The target is a PqqD family protein from Bacillaceae. Its site combines helices, a short strand and neighbouring loops, with many acidic side chains surrounding hydrophobic patches. The binder is a nanobody of 121 residues.

Target sequence: MKKKIYILKKDIFFDKNPEGIFILSPKGETLILDDEVAMVIWKEFNENSHLTNENLVGKLLIDFNLDVTFKERVENDVTRFFAELLNHGLIEEREYELHESIH

Starting nanobody: QVQLVESGGALVQPGGSLRLSCAASGFTFSRSPMRWYRQAPGKEREWVAGISALRSRTKYEDSVKGRFTISRDDARNTVYLQMNSLKPEDTAVYYCAKTDSDGKISTGFYWGQGTQVTVSS

Modelled complex:
């Protein structure tokens, strides 16, 4: 079974201040994150070797005190944001094969 | 088509109060963080305060903490800046602003035309 993971690209420069997070993209463009959810996700990428959609959605539901009825909306929002991050060259997608217990 | 129109600037004495308003249109206001900047003559524009869309969390530049309050009214598409205990160094043109994307990643800002605040005896 294959699982998608997402990894922050190396040497992404950014400045975090009260106005938001300002990122210098690999293409040389200054990018701005000022949405609360986006800033939490950016922090998670910088604190972990990789992220999965499932782990991040679970964390967001807890951090924002959202019950399970918000799960699908949060999943869609995370998926869209990952697509934006991929499009700007900030993260990469990889697949890992999950082995069954017996080889 | 994004429009931001500031109002409420005036001449006031030191220690006075003003409430600035910013009427917004052309975007989904309730999903957009909003912010105030100011620019004094001969100085660079500086960030003053911000308010998130989700949970309406607020942040302030150190020199205005405790004196200024940012708030929003999503029903009226309006952001406010309540300014108390005004000082001569608060004299500036005040701008409301938003980032330029409806997504999570932006590359710039939309700005209002500004409203002049003058604090003088």
């Amino acid at each position: 079974m294959k699982k998608k993971i997402y990894i922050l690209k190396k040497d992404i420069f950014f400045d975090k201040n009260p106005e938001g997070i300002f990122i210098l993209s690999p293409k040389g463009e200054t990018l701005i994150l000022d949405d609360e959810v986006a800033m939490v996700i950016w922090k998670e990428f910088n604190e972990n070797s990789h992220l999965t959609n499932e782990n991040l959605v679970g964390k967001l539901l807890i951090d924002f005190n959202l019950d399970v009825t918000f799960k699908e909306r949060v999943e869609n929002d995370v998926t869209r944001f990952f697509a934006e991050l991929l499009n700007h060259g900030l993260i990469e997608e990889r697949e890992y094969e999950l082995h069954e217990s017996i080889h | 088509q994004v429009q931001l129109v500031e109002s409420g600037g005036a001449l006031v004495q030191p220690g006075g109060s003003l409430r600035l308003s910013c009427a917004a249109s052309g975007f989904t206001f309730s999903r957009s963080p909003m912010r105030w900047y100011r620019q004094a003559p001969g100085k660079e524009r500086e960030w003053v305060a911000g308010i998130s869309a989700l949970r309406s969390r607020t942040k302030y530049e150190d020199s205005v903490k405790g004196r200024f309050t940012i708030s929003r009214d999503d029903a009226r598409n309006t952001v406010y800046l309540q300014m108390n205990s005004l000082k001569p160094e608060d004299t500036a043109v005040y701008y409301c602003a938003k980032t330029d994307s409806d997504g999570k990643i932006s590359t710039g800002f939309y700005w209002g035309q500004g409203t002049q605040v003058t604090v003088s005896s």

Numbering runs sequentially along each chain rather than following an antibody scheme. Replacements are always in the binder, and the residues they contact are the target's. Every structure and every effect on binding here comes from computation, not measurement.

Trial 1. G103 in CDR3 only brushes target E84. What does G103->D do?

Result: Computed binding goes up, and this becomes the working design. D103 forms a salt bridge with target R80 and packs against E84, while binder S52 gains a hydrogen bond to target E36. These gains probably outweigh the repulsion from E84.

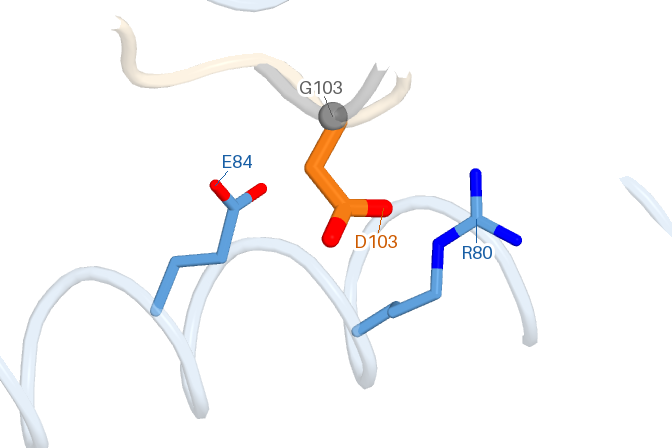
G103->D beside R80 and E84, with the old residue gray, the new one orange and target residues blue. Dashes in these pictures mark polar contacts in a single prediction; some don't hold up in repeat predictions, and the text doesn't count them.

Trial 2. F109 in CDR3 rests against target I32. How does F109->Q fare?

Result: The variant is a much poorer predicted binder and cannot be placed reliably on the target. Polar glutamine probably covers I32 less well than the ring, so F109 stays.

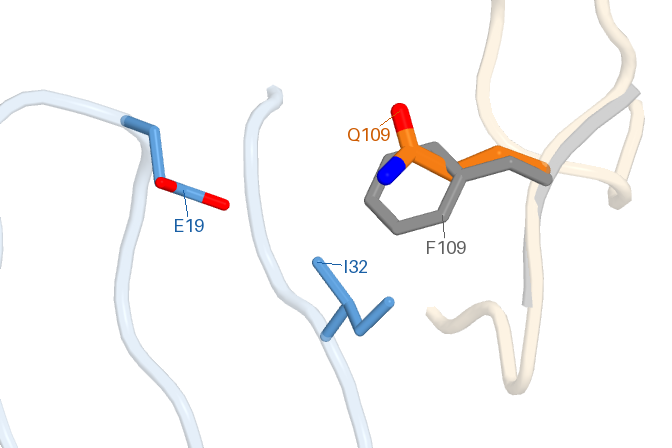
F109->Q with target E19 and I32.

Trial 3. R35 in CDR1 forms salt bridges with target E19 and D34, while T107 in CDR3 skims target residues E29 to I32. What follows from R35->K with T107->E?

Result: The pair is expected to reduce affinity sharply and is dropped. No dependable pose emerges. Glutamate near target E29 may be repelled, but neither replacement is tested alone.

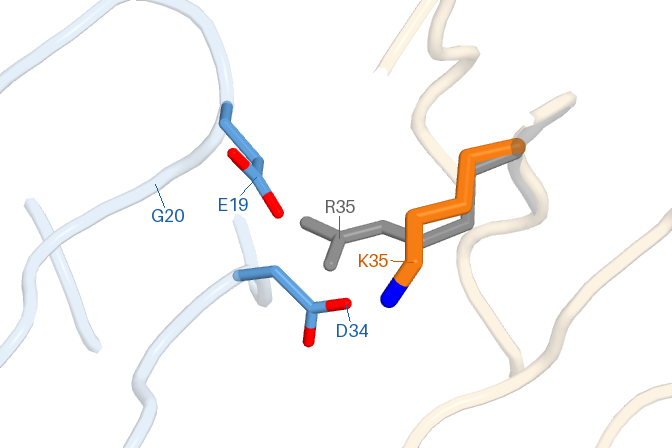
R35->K, overlaid on the earlier pose, with target E19, G20 and D34.

Trial 4. K104 in CDR3 pairs with target D35 and touches A38 and F81. What happens when K104->F accompanies R35->K, beside target E19 and D34?

Result: This is a better predicted binder, and both replacements enter the working design. F104 gives up the salt bridge but extends its packing to target D77, R80 and E84. K35 keeps the D34 bridge and a hydrogen bond to the E19 backbone. The ring's broader coverage is a plausible cause, though its share is not isolated.

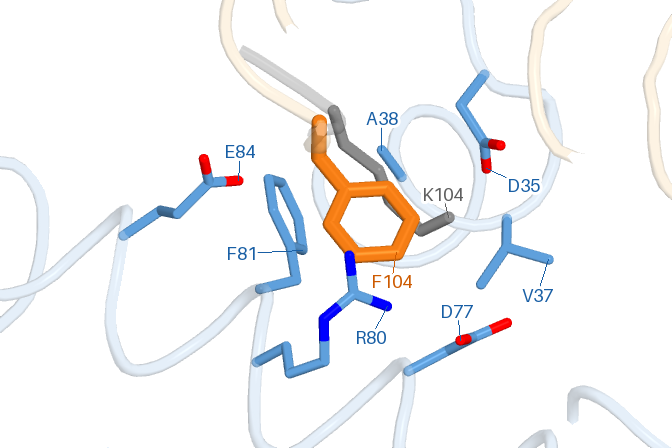
K104->F among target D35, A38, D77, R80, F81 and E84.

Trial 5. R57 in CDR2 touches target F64 and hydrogen-bonds to the D63 backbone, while F104 covers the patch around target F81. What do R57->H and F104->I do together?

Result: Computed binding falls steeply, and neither is kept. H57 only grazes target E36, and packing by I104 shrinks to A38 and F81. Either loss could contribute.

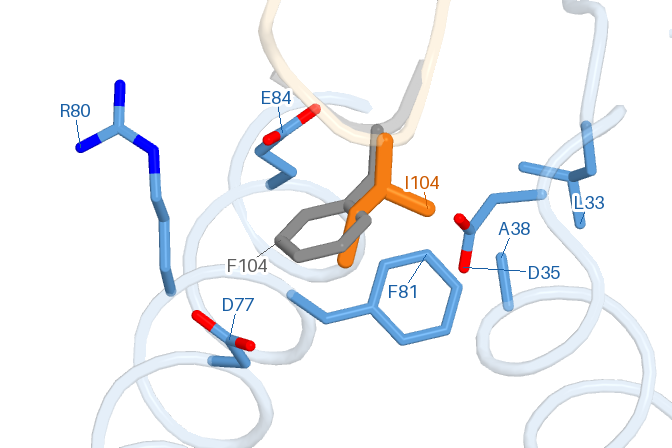
F104->I with target D35, A38, D77, R80 and F81.

Trial 6. I105 in CDR3 nestles among target L31, L33, F81, E84, L85 and H88. What is the effect of I105->Y?

Result: Predicted affinity drops greatly, with no trustworthy pose, so I105 remains. Tyrosine is probably too bulky for this mostly hydrophobic pocket.

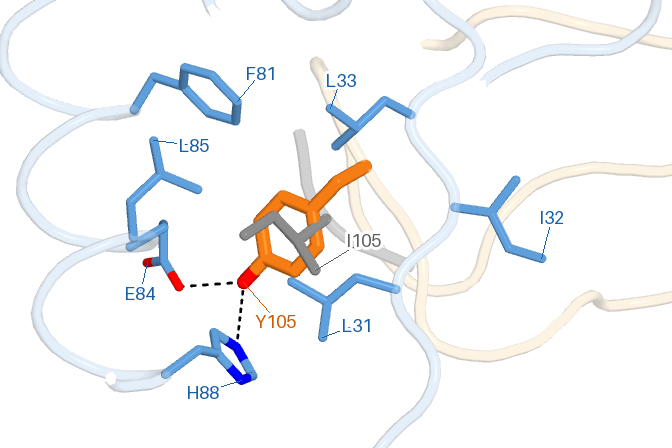
I105->Y amid target L31, L33, F81, L85 and H88.

Trial 7. F104 spans target D35, A38, D77, R80, F81 and E84. How does F104->V compare?

Result: Valine makes a far poorer predicted binder and is set aside. It packs only against A38 and F81 and loses the backbone hydrogen bond to E84, suggesting that it is too small for the patch.

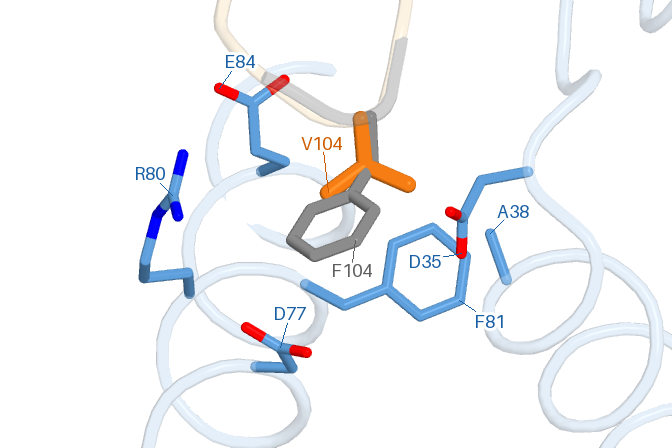
F104->V with target D35, A38, D77, R80, F81 and E84.

Trial 8. R31 in CDR1 pairs with target D77, close to the positive R73 and R80. G108 in CDR3 lightly contacts target I32. What comes of R31->K with G108->I?

Result: Computed binding goes down sharply, and both are discarded. Without a reliable pose, the cause is unclear. Isoleucine may crowd the loop, or lysine may reach D77 less well.

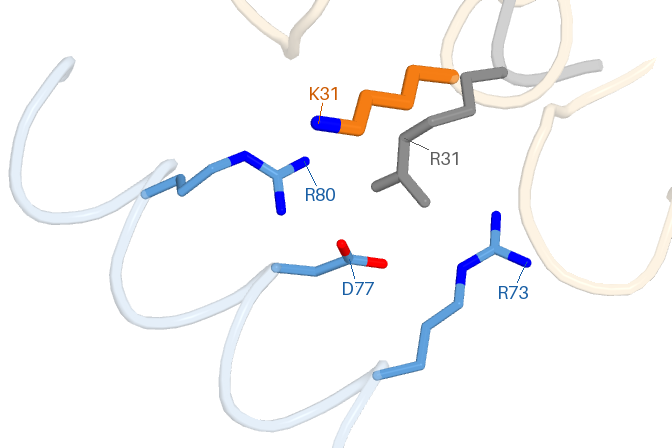
R31->K near target R73, D77 and R80.

Trial 9. F104 and I105 both contact target F81 and hydrogen-bond to E84 through their backbones. What about F104->N with I105->N?

Result: A large loss of affinity is expected, so the working design stands. The complex cannot be modelled confidently, perhaps because small polar amides substitute poorly for two hydrophobic anchors.

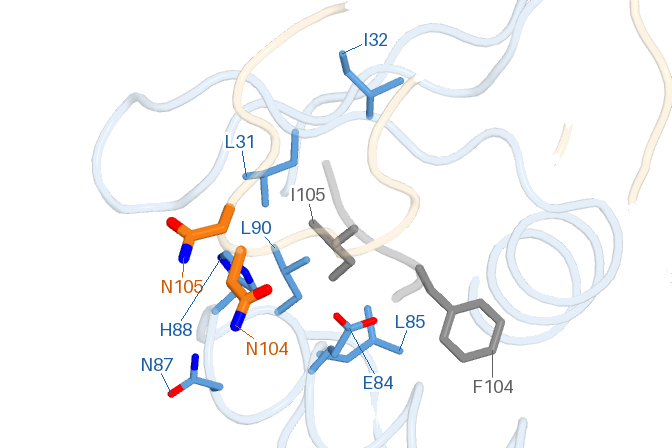
F104->N and I105->N, overlaid on the earlier pose, with target L31, I32, E84, L85 and H88.

Trial 10. D102 in CDR3 makes only marginal contact with target R80. Does D102->S matter?

Result: It is expected to reduce affinity and is not adopted. S102 has no lasting contact with the target. Lost attraction to R80 is possible, but the contacts explain little.

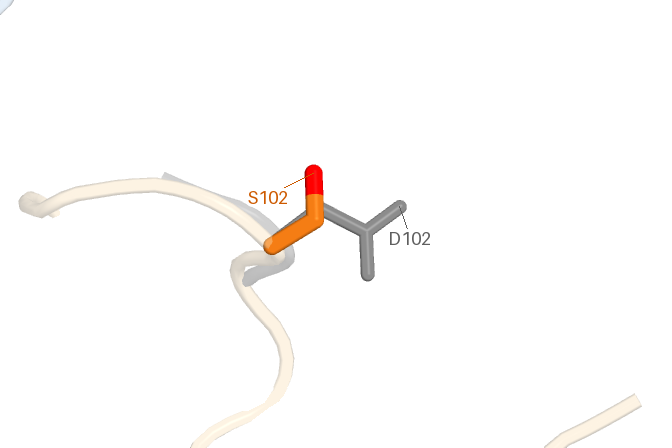
D102->S, with no target residue near enough to draw.

Trial 11. The F104 ring reaches from target A38 across to D77 and R80. What does F104->L change?

Result: Computed binding is much lower, and phenylalanine stays. Leucine retains D35, A38 and F81 but no longer packs against D77, R80 or E84, and binder T99 loses its hold on target D34. Hydrophobicity alone seems insufficient.

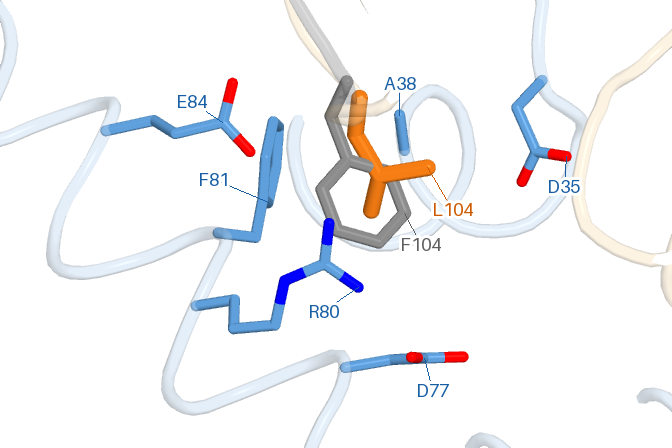
F104->L with target D35, A38, D77, R80, F81 and E84.

Trial 12. F104 lies against target F81, and I105 reaches in to target L85. How do F104->V and I105->L perform?

Result: The pair gives a much poorer predicted binder and is rejected. V104 packs only against F81 and E84, L105 misses L85, and binder T99 again releases target D34. Valine alone already causes a large predicted loss, so leucine's effect is unresolved.

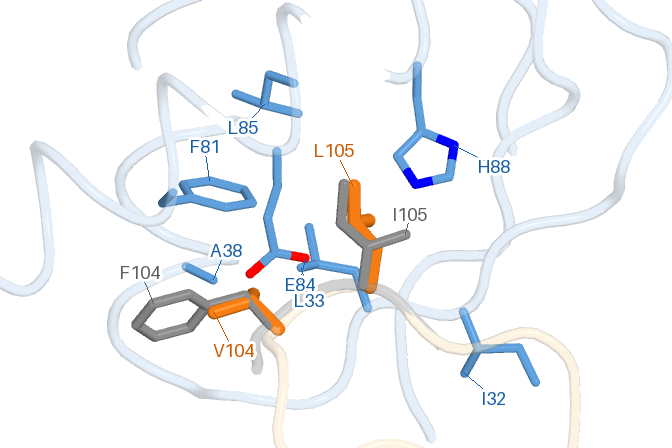
F104->V and I105->L with target L33, A38, F81, E84, L85 and H88.

Trial 13. The patch under F104 includes target D35, R80 and E84. What is the outcome of F104->D?

Result: Predicted affinity plunges, and F104 is retained. Aspartate sits near the like charges of D35 and E84, and binder D103 loses its bridge to target R80. Repulsion probably compounds the loss of ring packing.

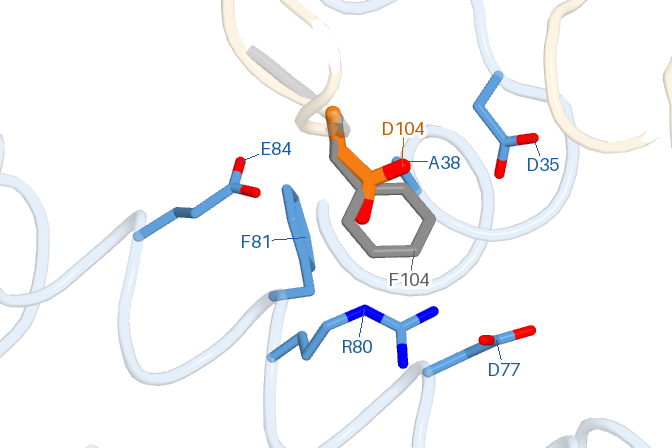
F104->D among target D35, A38, R80, F81 and E84.

Trial 14. R31 bridges to target D77, and L54 in CDR2 contacts target V37, F64 and L66. What do R31->Y and L54->Y bring?

Result: Computed binding goes down, so neither carries forward. Y31 merely brushes target R73, while Y54 trades the hydrophobic patch for packing against R73 and a hydrogen bond to D77. These contacts apparently fail to repay what the pair loses.

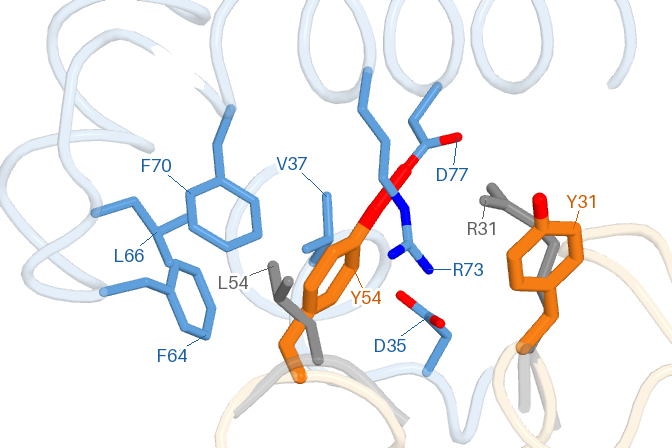
R31->Y and L54->Y with target V37, F64, L66, R73 and D77.

Trial 15. T99 in CDR3 touches and hydrogen-bonds to target D34. How does T99->R fare?

Result: It is expected to enhance affinity and joins the working design. R99 keeps the packing and forms a salt bridge with D34, alongside binder K35. Charge pairing at this acidic loop likely outweighs the loss of the bridge from binder D103 to target R80.

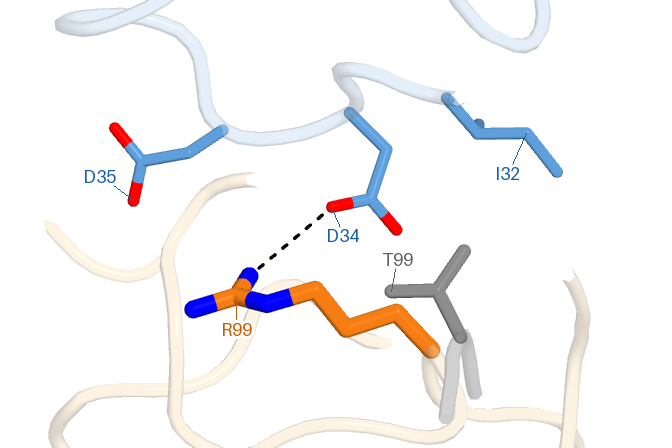
T99->R beside target I32, D34 and D35.

Trial 16. The backbone of D102 now hydrogen-bonds to target R80. What follows from D102->G?

Result: Computed binding drops heavily, so D102 stays. G102 loses that bond and only grazes target E84. Although some contacts appear elsewhere, binder P33 and R99 stop packing against target D34, and binder L54 leaves target F64. A more flexible CDR3 may shift the whole fit.

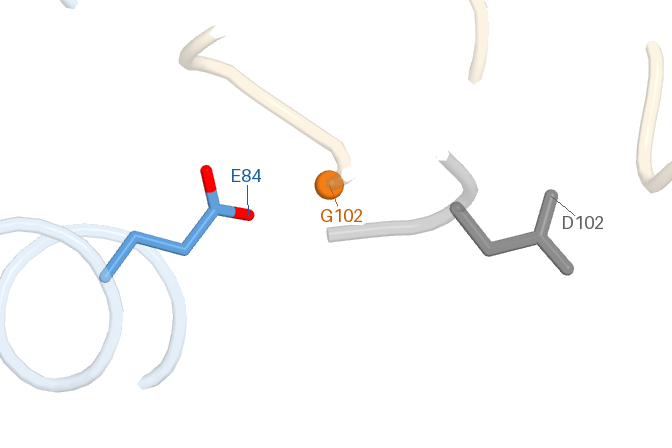
D102->G near target E84, with the old binder overlaid on the new pose.

Trial 17. In CDR2, R55 contacts target F64 and L66, R57 pairs with target E36, and both hydrogen-bond to the target backbone. What happens with R55->G and R57->I?

Result: This is a far poorer predicted binder, and both replacements are dropped. G55 holds no stable contact, I57 keeps only its packing against E36 and F64, and binder L54 loses target F64. CDR2 seems to lose much of its grip.

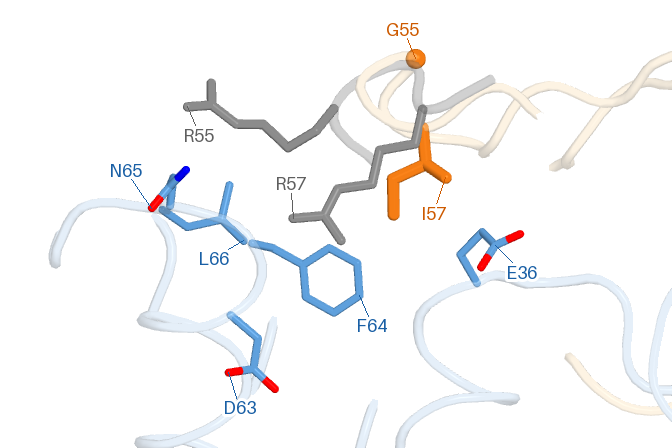
R55->G and R57->I with target E36, D63, F64 and L66.

Trial 18. R57 contacts target E36, D63 and F64. What does R57->S do by itself?

Result: Computed binding is essentially unchanged, and the working design keeps R57. Serine scarcely reaches E36, but binder S52 gains a hydrogen bond to it and binder R55 a salt bridge, which may compensate. This tolerance casts suspicion on F104->I in trial 5 and R55->G in trial 17, without proving either responsible.

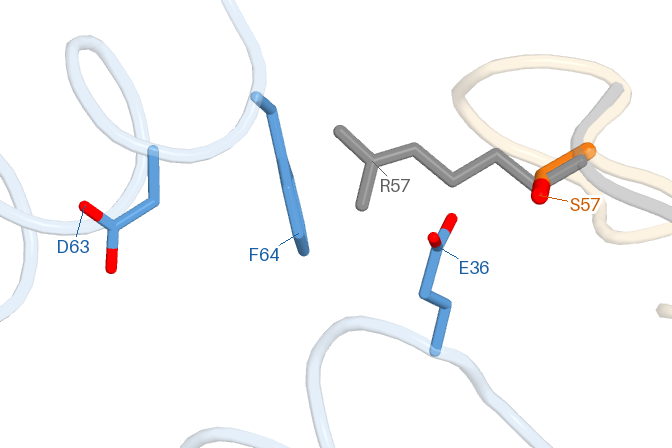
R57->S with target E36, D63 and F64.

Trial 19. I105 still fills the pocket lined by target L31, L33, F81 and L85. What is the effect of I105->H?

Result: It is expected to reduce affinity greatly and is not kept. H105 packs only against target H88 and loses the backbone bond to E84. Like tyrosine, this more polar ring probably suits the pocket poorly.

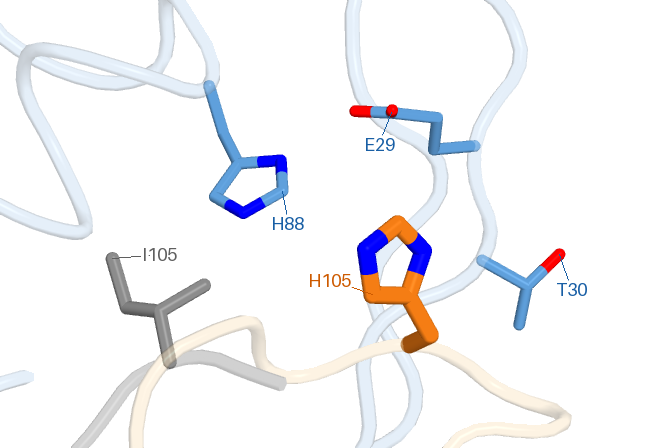
I105->H with target E29, T30 and H88, the old binder overlaid on the new pose.

The best design overall comes from trial 15 and carries R35->K, T99->R, G103->D and K104->F. It is a much better predicted binder than the starting nanobody, with a confidently modelled interface.

Final nanobody: QVQLVESGGALVQPGGSLRLSCAASGFTFSRSPMKWYRQAPGKEREWVAGISALRSRTKYEDSVKGRFTISRDDARNTVYLQMNSLKPEDTAVYYCAKRDSDDFISTGFYWGQGTQVTVSS

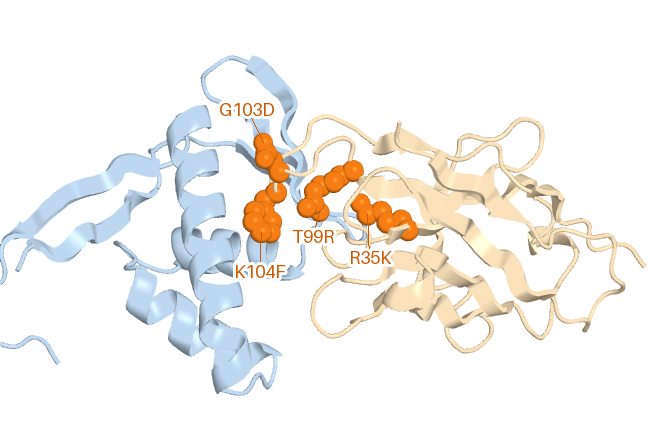
The final complex, with the target pale blue, the binder pale orange and the changed side chains as orange spheres.

Against this target, the predictions favor a hydrophobic pair in CDR3: a broad phenylalanine ring at 104 over target A38, R80 and F81, and isoleucine at 105 in the leucine-lined pocket. Nearby, they favor aspartates at 102 and 103, and F109 against target I32, whose backbone pairs with that of binder S106. Positive side chains at binder 35 and 99 complement target D34. In CDR2, L54 and R55 cover target F64 and L66, though the evidence for each comes from paired replacements, while position 57 tolerates serine.

The predictions disfavor smaller or acidic side chains at 104, polar rings at 105, glutamine at 109, and serine or glycine at 102, a position that matters more than its sparse contacts suggest.